# Reading a minibinder's interface with mRNA interferase

Our starting design is a 64-residue minibinder that lays two helices and their connecting loop against a bacterial mRNA interferase.

Target sequence: MRIKRGDIVRIRLDPVEGSEQAGERPAVVISPDIINQHSPVIIVAAITSKKTDKIYPFEVLIHQPEGGLTKKSKVLLLHIRSIDKRRILGTYGSLSEVTLKKIDEALKK

Starting binder sequence: SKAEIALLKRIIKQFEEFHGELKRVYDNSKDDDPNDKNLEDALAYLAGFKAYNERRLARAEAAQ

Structure prediction before any mutation:
Amino acid sequence: MRIKRGDIVRIRLDPVEGSEQAGERPAVVISPDIINQHSPVIIVAAITSKKTDKIYPFEVLIHQPEGGLTKKSKVLLLHIRSIDKRRILGTYGSLSEVTLKKIDEALKK
Amino acid sequence: SKAEIALLKRIIKQFEEFHGELKRVYDNSKDDDPNDKNLEDALAYLAGFKAYNERRLARAEAAQ
Repeated sequence: MRIKRGDIVRIRLDPVEGSEQAGERPAVVISPDIINQHSPVIIVAAITSKKTDKIYPFEVLIHQPEGGLTKKSKVLLLHIRSIDKRRILGTYGSLSEVTLKKIDEALKK
Repeated sequence: SKAEIALLKRIIKQFEEFHGELKRVYDNSKDDDPNDKNLEDALAYLAGFKAYNERRLARAEAAQ
């Protein structure tokens, strides 16, 4: 599976997190592609469809129907984790260049 | 080879730059954020894999 920065992926969570608390499953790949190509692990940021009426610092709005998502969503850049590529169950799509630029700007602050 | 050395230097630079980006995110996070551990783990992974590639680079340079 070729994974690129900006792809929206669905991730299998650890068995310890198989409860309702592990309900945030979609995530966007934020690691640069050279890391994606040369590392068994990628870095992702969580995506949520909740409380999208307010966008705080380090949050980036995703407009529907972007990236294969069916609901208005936002990227939570304070909710980042490393994920083994084997935990990727599939992809929904990819973010637009505009949204990726906003992520880049937020990460540089 | 020169190509291998150039690639390893590029990989190491990318890990360093991305680590810096995530470190800024971590430093701007609020205290008591339960996600801080996940972010700390990501930072540690990036540092460790950078060090791994630095060892690869040193071996490649010694073989020149």

On the binder's first helix, Ile11 meets target Ile34 and His38, while Phe18 nestles among target Ile30, Ser31, Pro32, Ile35 and Ile43. Further along, binder Val25 touches target Phe58 and Leu78. On the second helix, Leu39 rests against target Ile80, and Tyr45 hydrogen-bonds to target Ser39.

Every structure and outcome here is computed rather than measured. We compare each mutant with the reference, the best design so far, beginning with this one.

## 1. Positions 10 and 14

What happens if we change binder arginine 10 to isoleucine and glutamine 14 to tyrosine? Predicted binding is weaker. Both original residues lie against target Ile34. The mutant cannot be placed reliably, so its contacts offer no explanation.

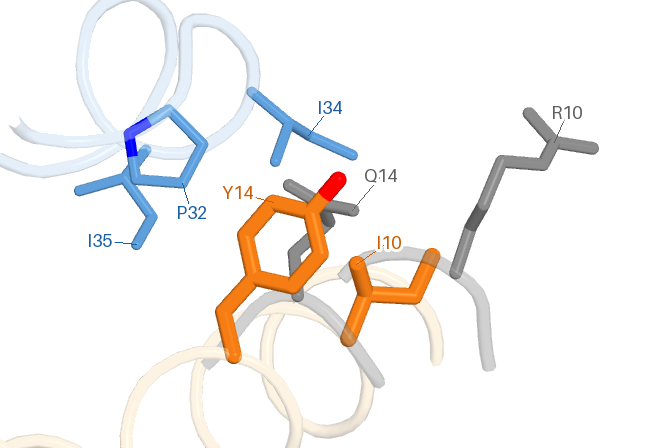
Arginine 10 to isoleucine and glutamine 14 to tyrosine, with old side chains gray, new ones orange, and target Pro32, Ile34 and Ile35 blue. Each close-up shows one of several predicted models, with close polar atoms joined by dashes; the discussion ignores those that don't recur across predictions.

## 2. Positions 15 and 18

How about phenylalanine 15 to isoleucine with phenylalanine 18 to aspartate? The pair is computed to be very unfavorable. Both rings originally touch target Ile35. The new arrangement is uncertain, but burying aspartate's charge among isoleucines would probably be costly.

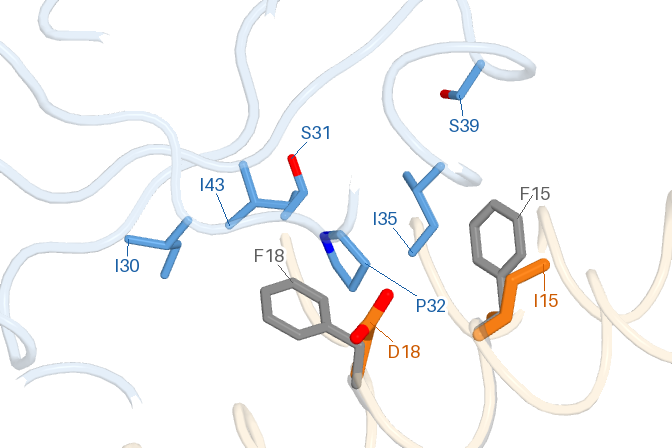
Phenylalanine 15 to isoleucine and phenylalanine 18 to aspartate, overlaid on the reference pose near target Ile30, Ile35 and Ile43.

## 3. Positions 11 and 14

What would you expect from isoleucine 11 to histidine and glutamine 14 to tryptophan? Predicted binding is much weaker. Both positions border target Ile34 in the reference. Added polarity or bulk may fit poorly there, though we have no dependable structure to check.

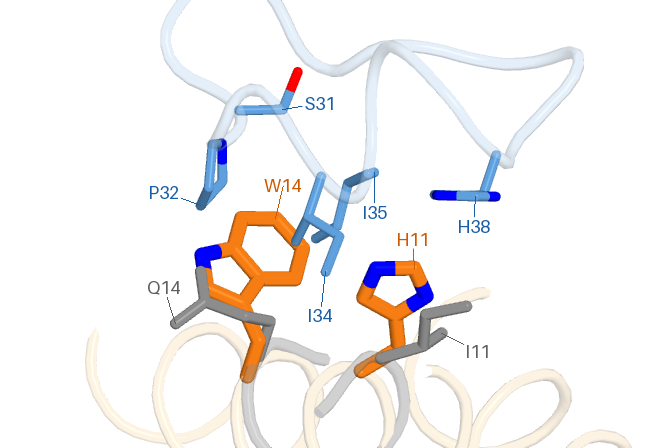
Isoleucine 11 to histidine and glutamine 14 to tryptophan, overlaid on the reference pose near target Ile34 and His38.

## 4. Positions 18 and 24

Where does phenylalanine 18 to tyrosine, with arginine 24 to glutamate, take us? To much weaker predicted binding. Binder Arg24 donates a hydrogen bond to the backbone of target Lys108, which glutamate's side chain cannot do, and tyrosine brings a hydroxyl to a largely nonpolar patch. Either could matter; the mutant's placement is unresolved.

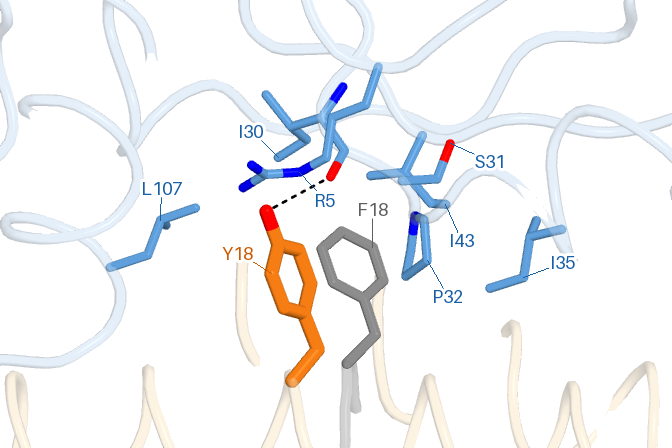
Phenylalanine 18 to tyrosine among target Arg5, Ile30, Ile35 and Ile43.

## 5. Positions 18 and 35

And phenylalanine 18 to glutamine with asparagine 35 to phenylalanine? This is computed to be strongly unfavorable. We remove both the ring at 18 and the amide that hydrogen-bonds to the backbone of target Leu78. What replaces those contacts is unclear.

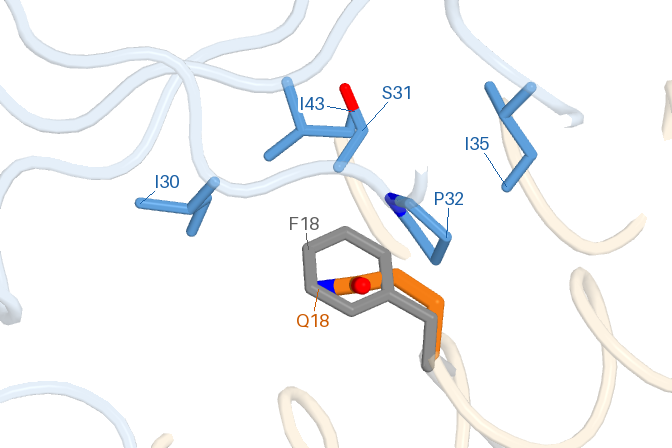
Phenylalanine 18 to glutamine beside target Pro32, Ile35 and Ile43.

## 6. Positions 15 and 18

What follows from phenylalanine 15 to glutamate and phenylalanine 18 to glutamine? The mutant has weaker predicted binding. Two nonpolar neighbors of target Ile35 become polar, plausibly sacrificing hydrophobic contact, although no trustworthy pose emerges.

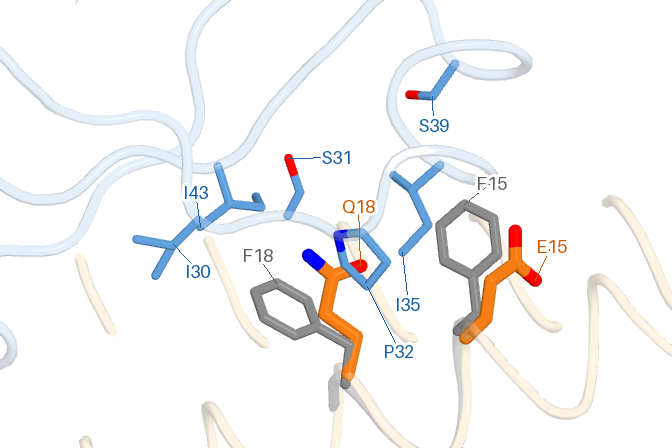
Phenylalanine 15 to glutamate and phenylalanine 18 to glutamine, superimposed on the reference pose near target Ile35, Ser39 and Ile43.

## 7. Position 18

What does phenylalanine 18 to leucine do alone? It is computed to be unfavorable. Leucine's contacts are uncertain, but this isolated edit suggests that hydrophobicity is not enough: the broad ring may be needed to span target Ile30, Pro32, Ile35 and Ile43.

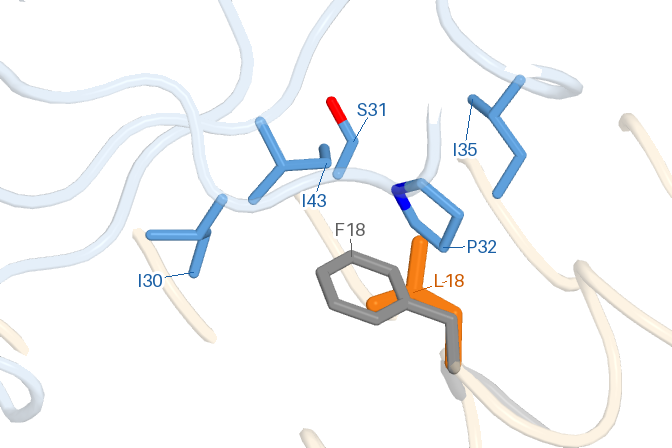
Phenylalanine 18 to leucine, overlaid on the reference pose near target Ile30, Ile35 and Ile43.

## 8. Positions 18 and 42

Suppose we combine phenylalanine 18 to glutamine with alanine 42 to asparagine? Predicted binding becomes far weaker. Binder Ala42 only grazes target Ile43, Ile80 and Ser82. Without a reliable pose, we can only suspect that a larger polar residue there compounds the ring's loss.

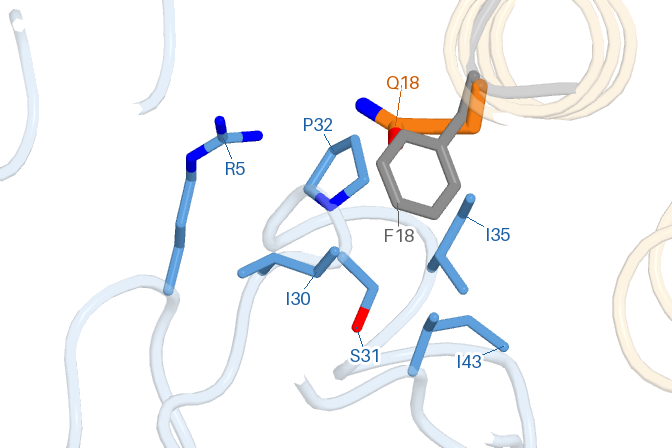
Phenylalanine 18 to glutamine, overlaid on the reference pose near target Arg5, Ile30 and Ile43.

## 9. Positions 10 and 21

How do arginine 10 to tyrosine and glutamate 21 to phenylalanine fare? Predicted binding is about the same, so the starting design remains the reference. Tyr10 keeps the contact with target Ile34, and Phe21 settles against target Leu107, which glutamate only brushed. However, binder Val25 and Asn28 lose touch with target Phe58, perhaps canceling the gain.

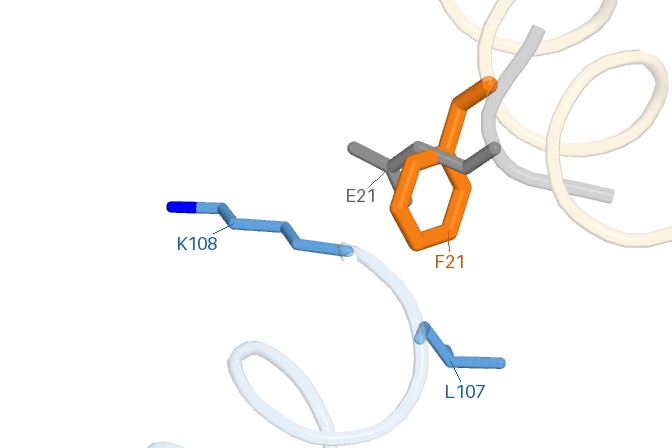
Glutamate 21 to phenylalanine beside target Leu107 and Lys108.

## 10. Positions 18 and 39

What about phenylalanine 18 to aspartate with leucine 39 to phenylalanine? The combination is computed to be unfavorable. Leu39 originally meets target Ile80. The new contacts are undetermined, but a ring here apparently does not make up for the one removed at 18.

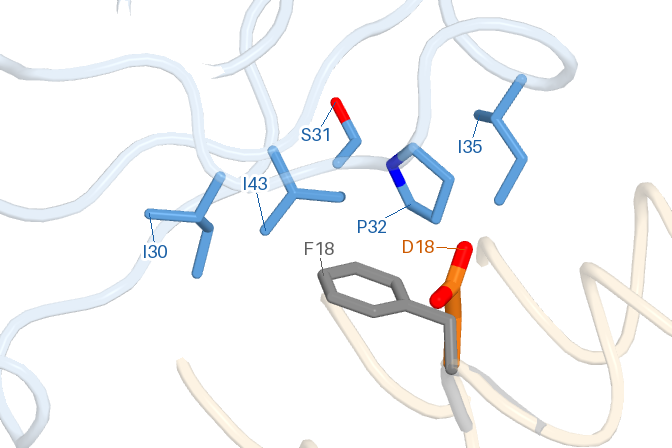
Phenylalanine 18 to aspartate, superimposed on the reference pose near target Ile30, Ile35 and Ile43.

## 11. Positions 18 and 21

What if phenylalanine 18 to aspartate accompanies glutamate 21 to threonine? Predicted binding is weaker. Glu21 has only a glancing contact with target Leu107, so losing Phe18 seems the likelier cause, though the mutant's geometry is uncertain.

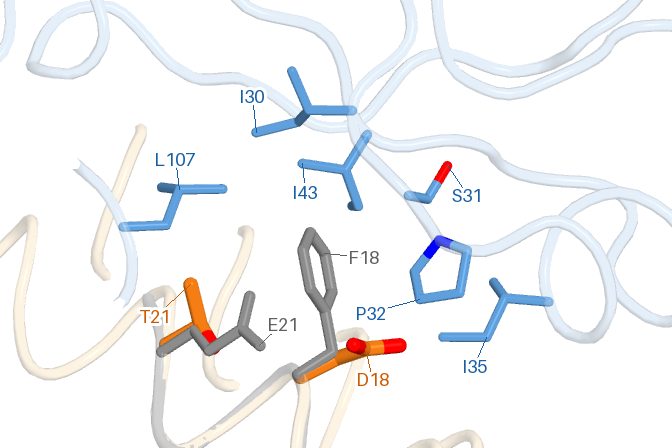
Phenylalanine 18 to aspartate and glutamate 21 to threonine, overlaid on the reference pose near target Ile35, Ile43 and Leu107.

## 12. Positions 11 and 21

How would you rank isoleucine 11 to serine with glutamate 21 to tryptophan? It is computed to be highly unfavorable. Serine is probably too small and polar to cover target Ile34 and His38 as isoleucine does. With no clear pose, tryptophan's share remains unknown.

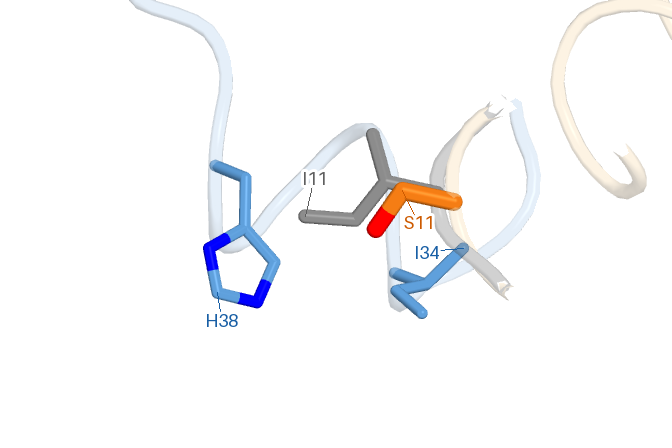
Isoleucine 11 to serine, overlaid on the reference pose near target Ile34 and His38.

## 13. Position 25

What does valine 25 to phenylalanine do alone? Predicted binding is much stronger, and this mutant becomes the reference. Valine touched target Phe58 and Leu78; the ring reaches Phe58, Leu77, Ile80 and Leu107. It appears to fill a hydrophobic hollow, outweighing the contacts lost between binder Leu22 and target Ile80, and between binder Asn28 and target Phe58.

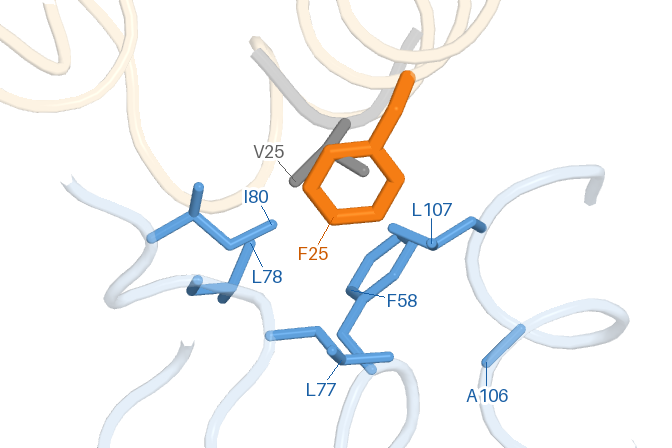
Valine 25 to phenylalanine among target Phe58, Leu77, Ile80 and Leu107.

## 14. Positions 29 and 36

And serine 29 to valine with aspartate 36 to leucine? The pair is computed to be favorable, and both edits join the reference. Val29 keeps serine's contact with target Phe58 and adds Leu78, while Leu36 leans on that same leucine, which aspartate only skimmed. Nonpolar cover plausibly suits this surface, though binder Asn35 also gains a hydrogen bond to target His79.

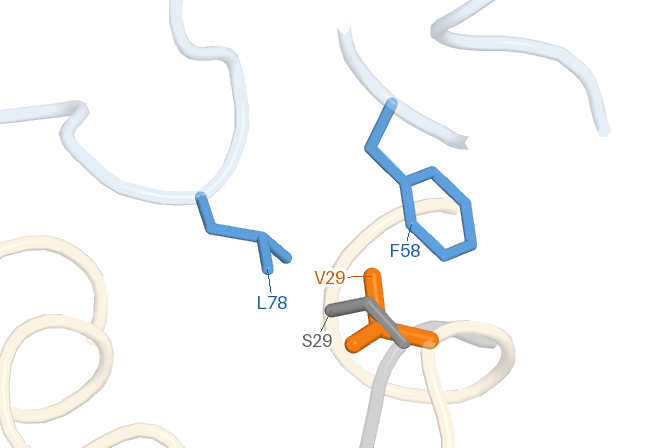
Serine 29 to valine beside target Phe58 and Leu78.

## 15. Positions 18 and 25

What comes of phenylalanine 18 to lysine and phenylalanine 25 to tyrosine? Predicted binding is far weaker, so neither is kept. Both reference rings occupy hydrophobic patches, where a charge or hydroxyl could lose water without finding a partner. That remains an inference, since the mutant's position is unreliable.

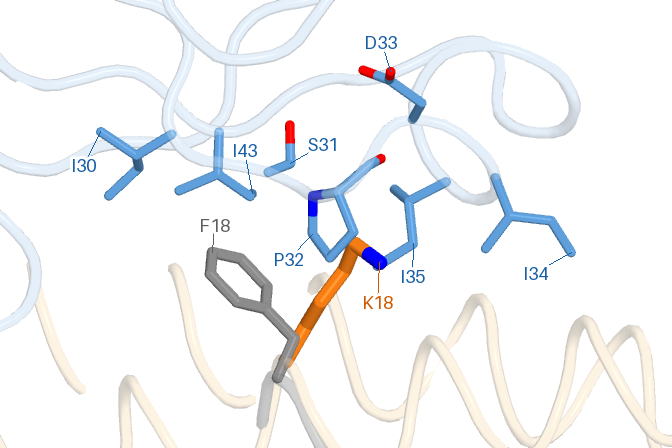
Phenylalanine 18 to lysine, overlaid on the reference pose near target Ile30, Ile35 and Ile43.

## 16. Positions 15 and 33

What would you expect from phenylalanine 15 to threonine and aspartate 33 to glutamine? Predicted binding is stronger, and both are kept. Thr15 still touches target Ile35, and Gln33 rests against target Leu78, which aspartate hardly reached. Binder Ala42 now packs against target Ile43, while binder Asn35 and Phe49 lose target His79 and Pro40, respectively. The binder may settle differently, but we cannot credit either edit alone.

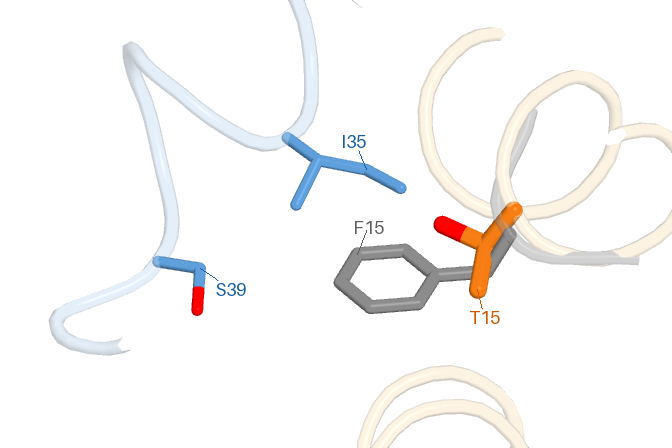
Phenylalanine 15 to threonine beside target Ile35 and Ser39.

## What this target wants

The best design is mutant 16, with much stronger predicted binding than the start: SKAEIALLKRIIKQTEEFHGELKRFYDNVKDDQPNLKNLEDALAYLAGFKAYNERRLARAEAAQ

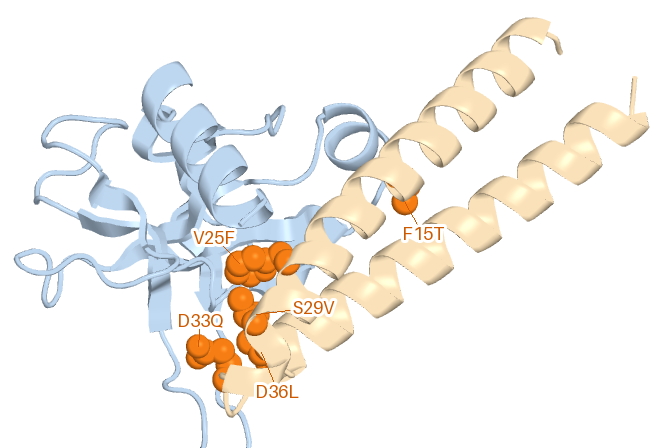
The final complex, with the target pale blue, the binder pale orange and side chains changed from the start as orange spheres.

The predictions favor two phenylalanine anchors on the binder's first helix: Phe18 against target Ile30, Pro32, Ile35 and Ile43, and Phe25 against target Phe58, Leu77, Ile80 and Leu107. At each, a single edit shows the ring outranking a smaller aliphatic side chain.

Paired edits give less direct support for keeping nonpolar Ile11 and for placing Val29, Gln33 and Leu36 near target Leu78, although Leu36 is not among the final model's main contacts. Position 15 needs no ring, since threonine serves. On the second helix, Leu39 and Tyr45 retain their contacts with target Ile80 and Ser39.

Above all, the predictions favor leaving Phe18 alone, as every mutant replacing it ranks lower. Avoid shrinking either anchor, and be wary of polar or charged side chains there or at position 11.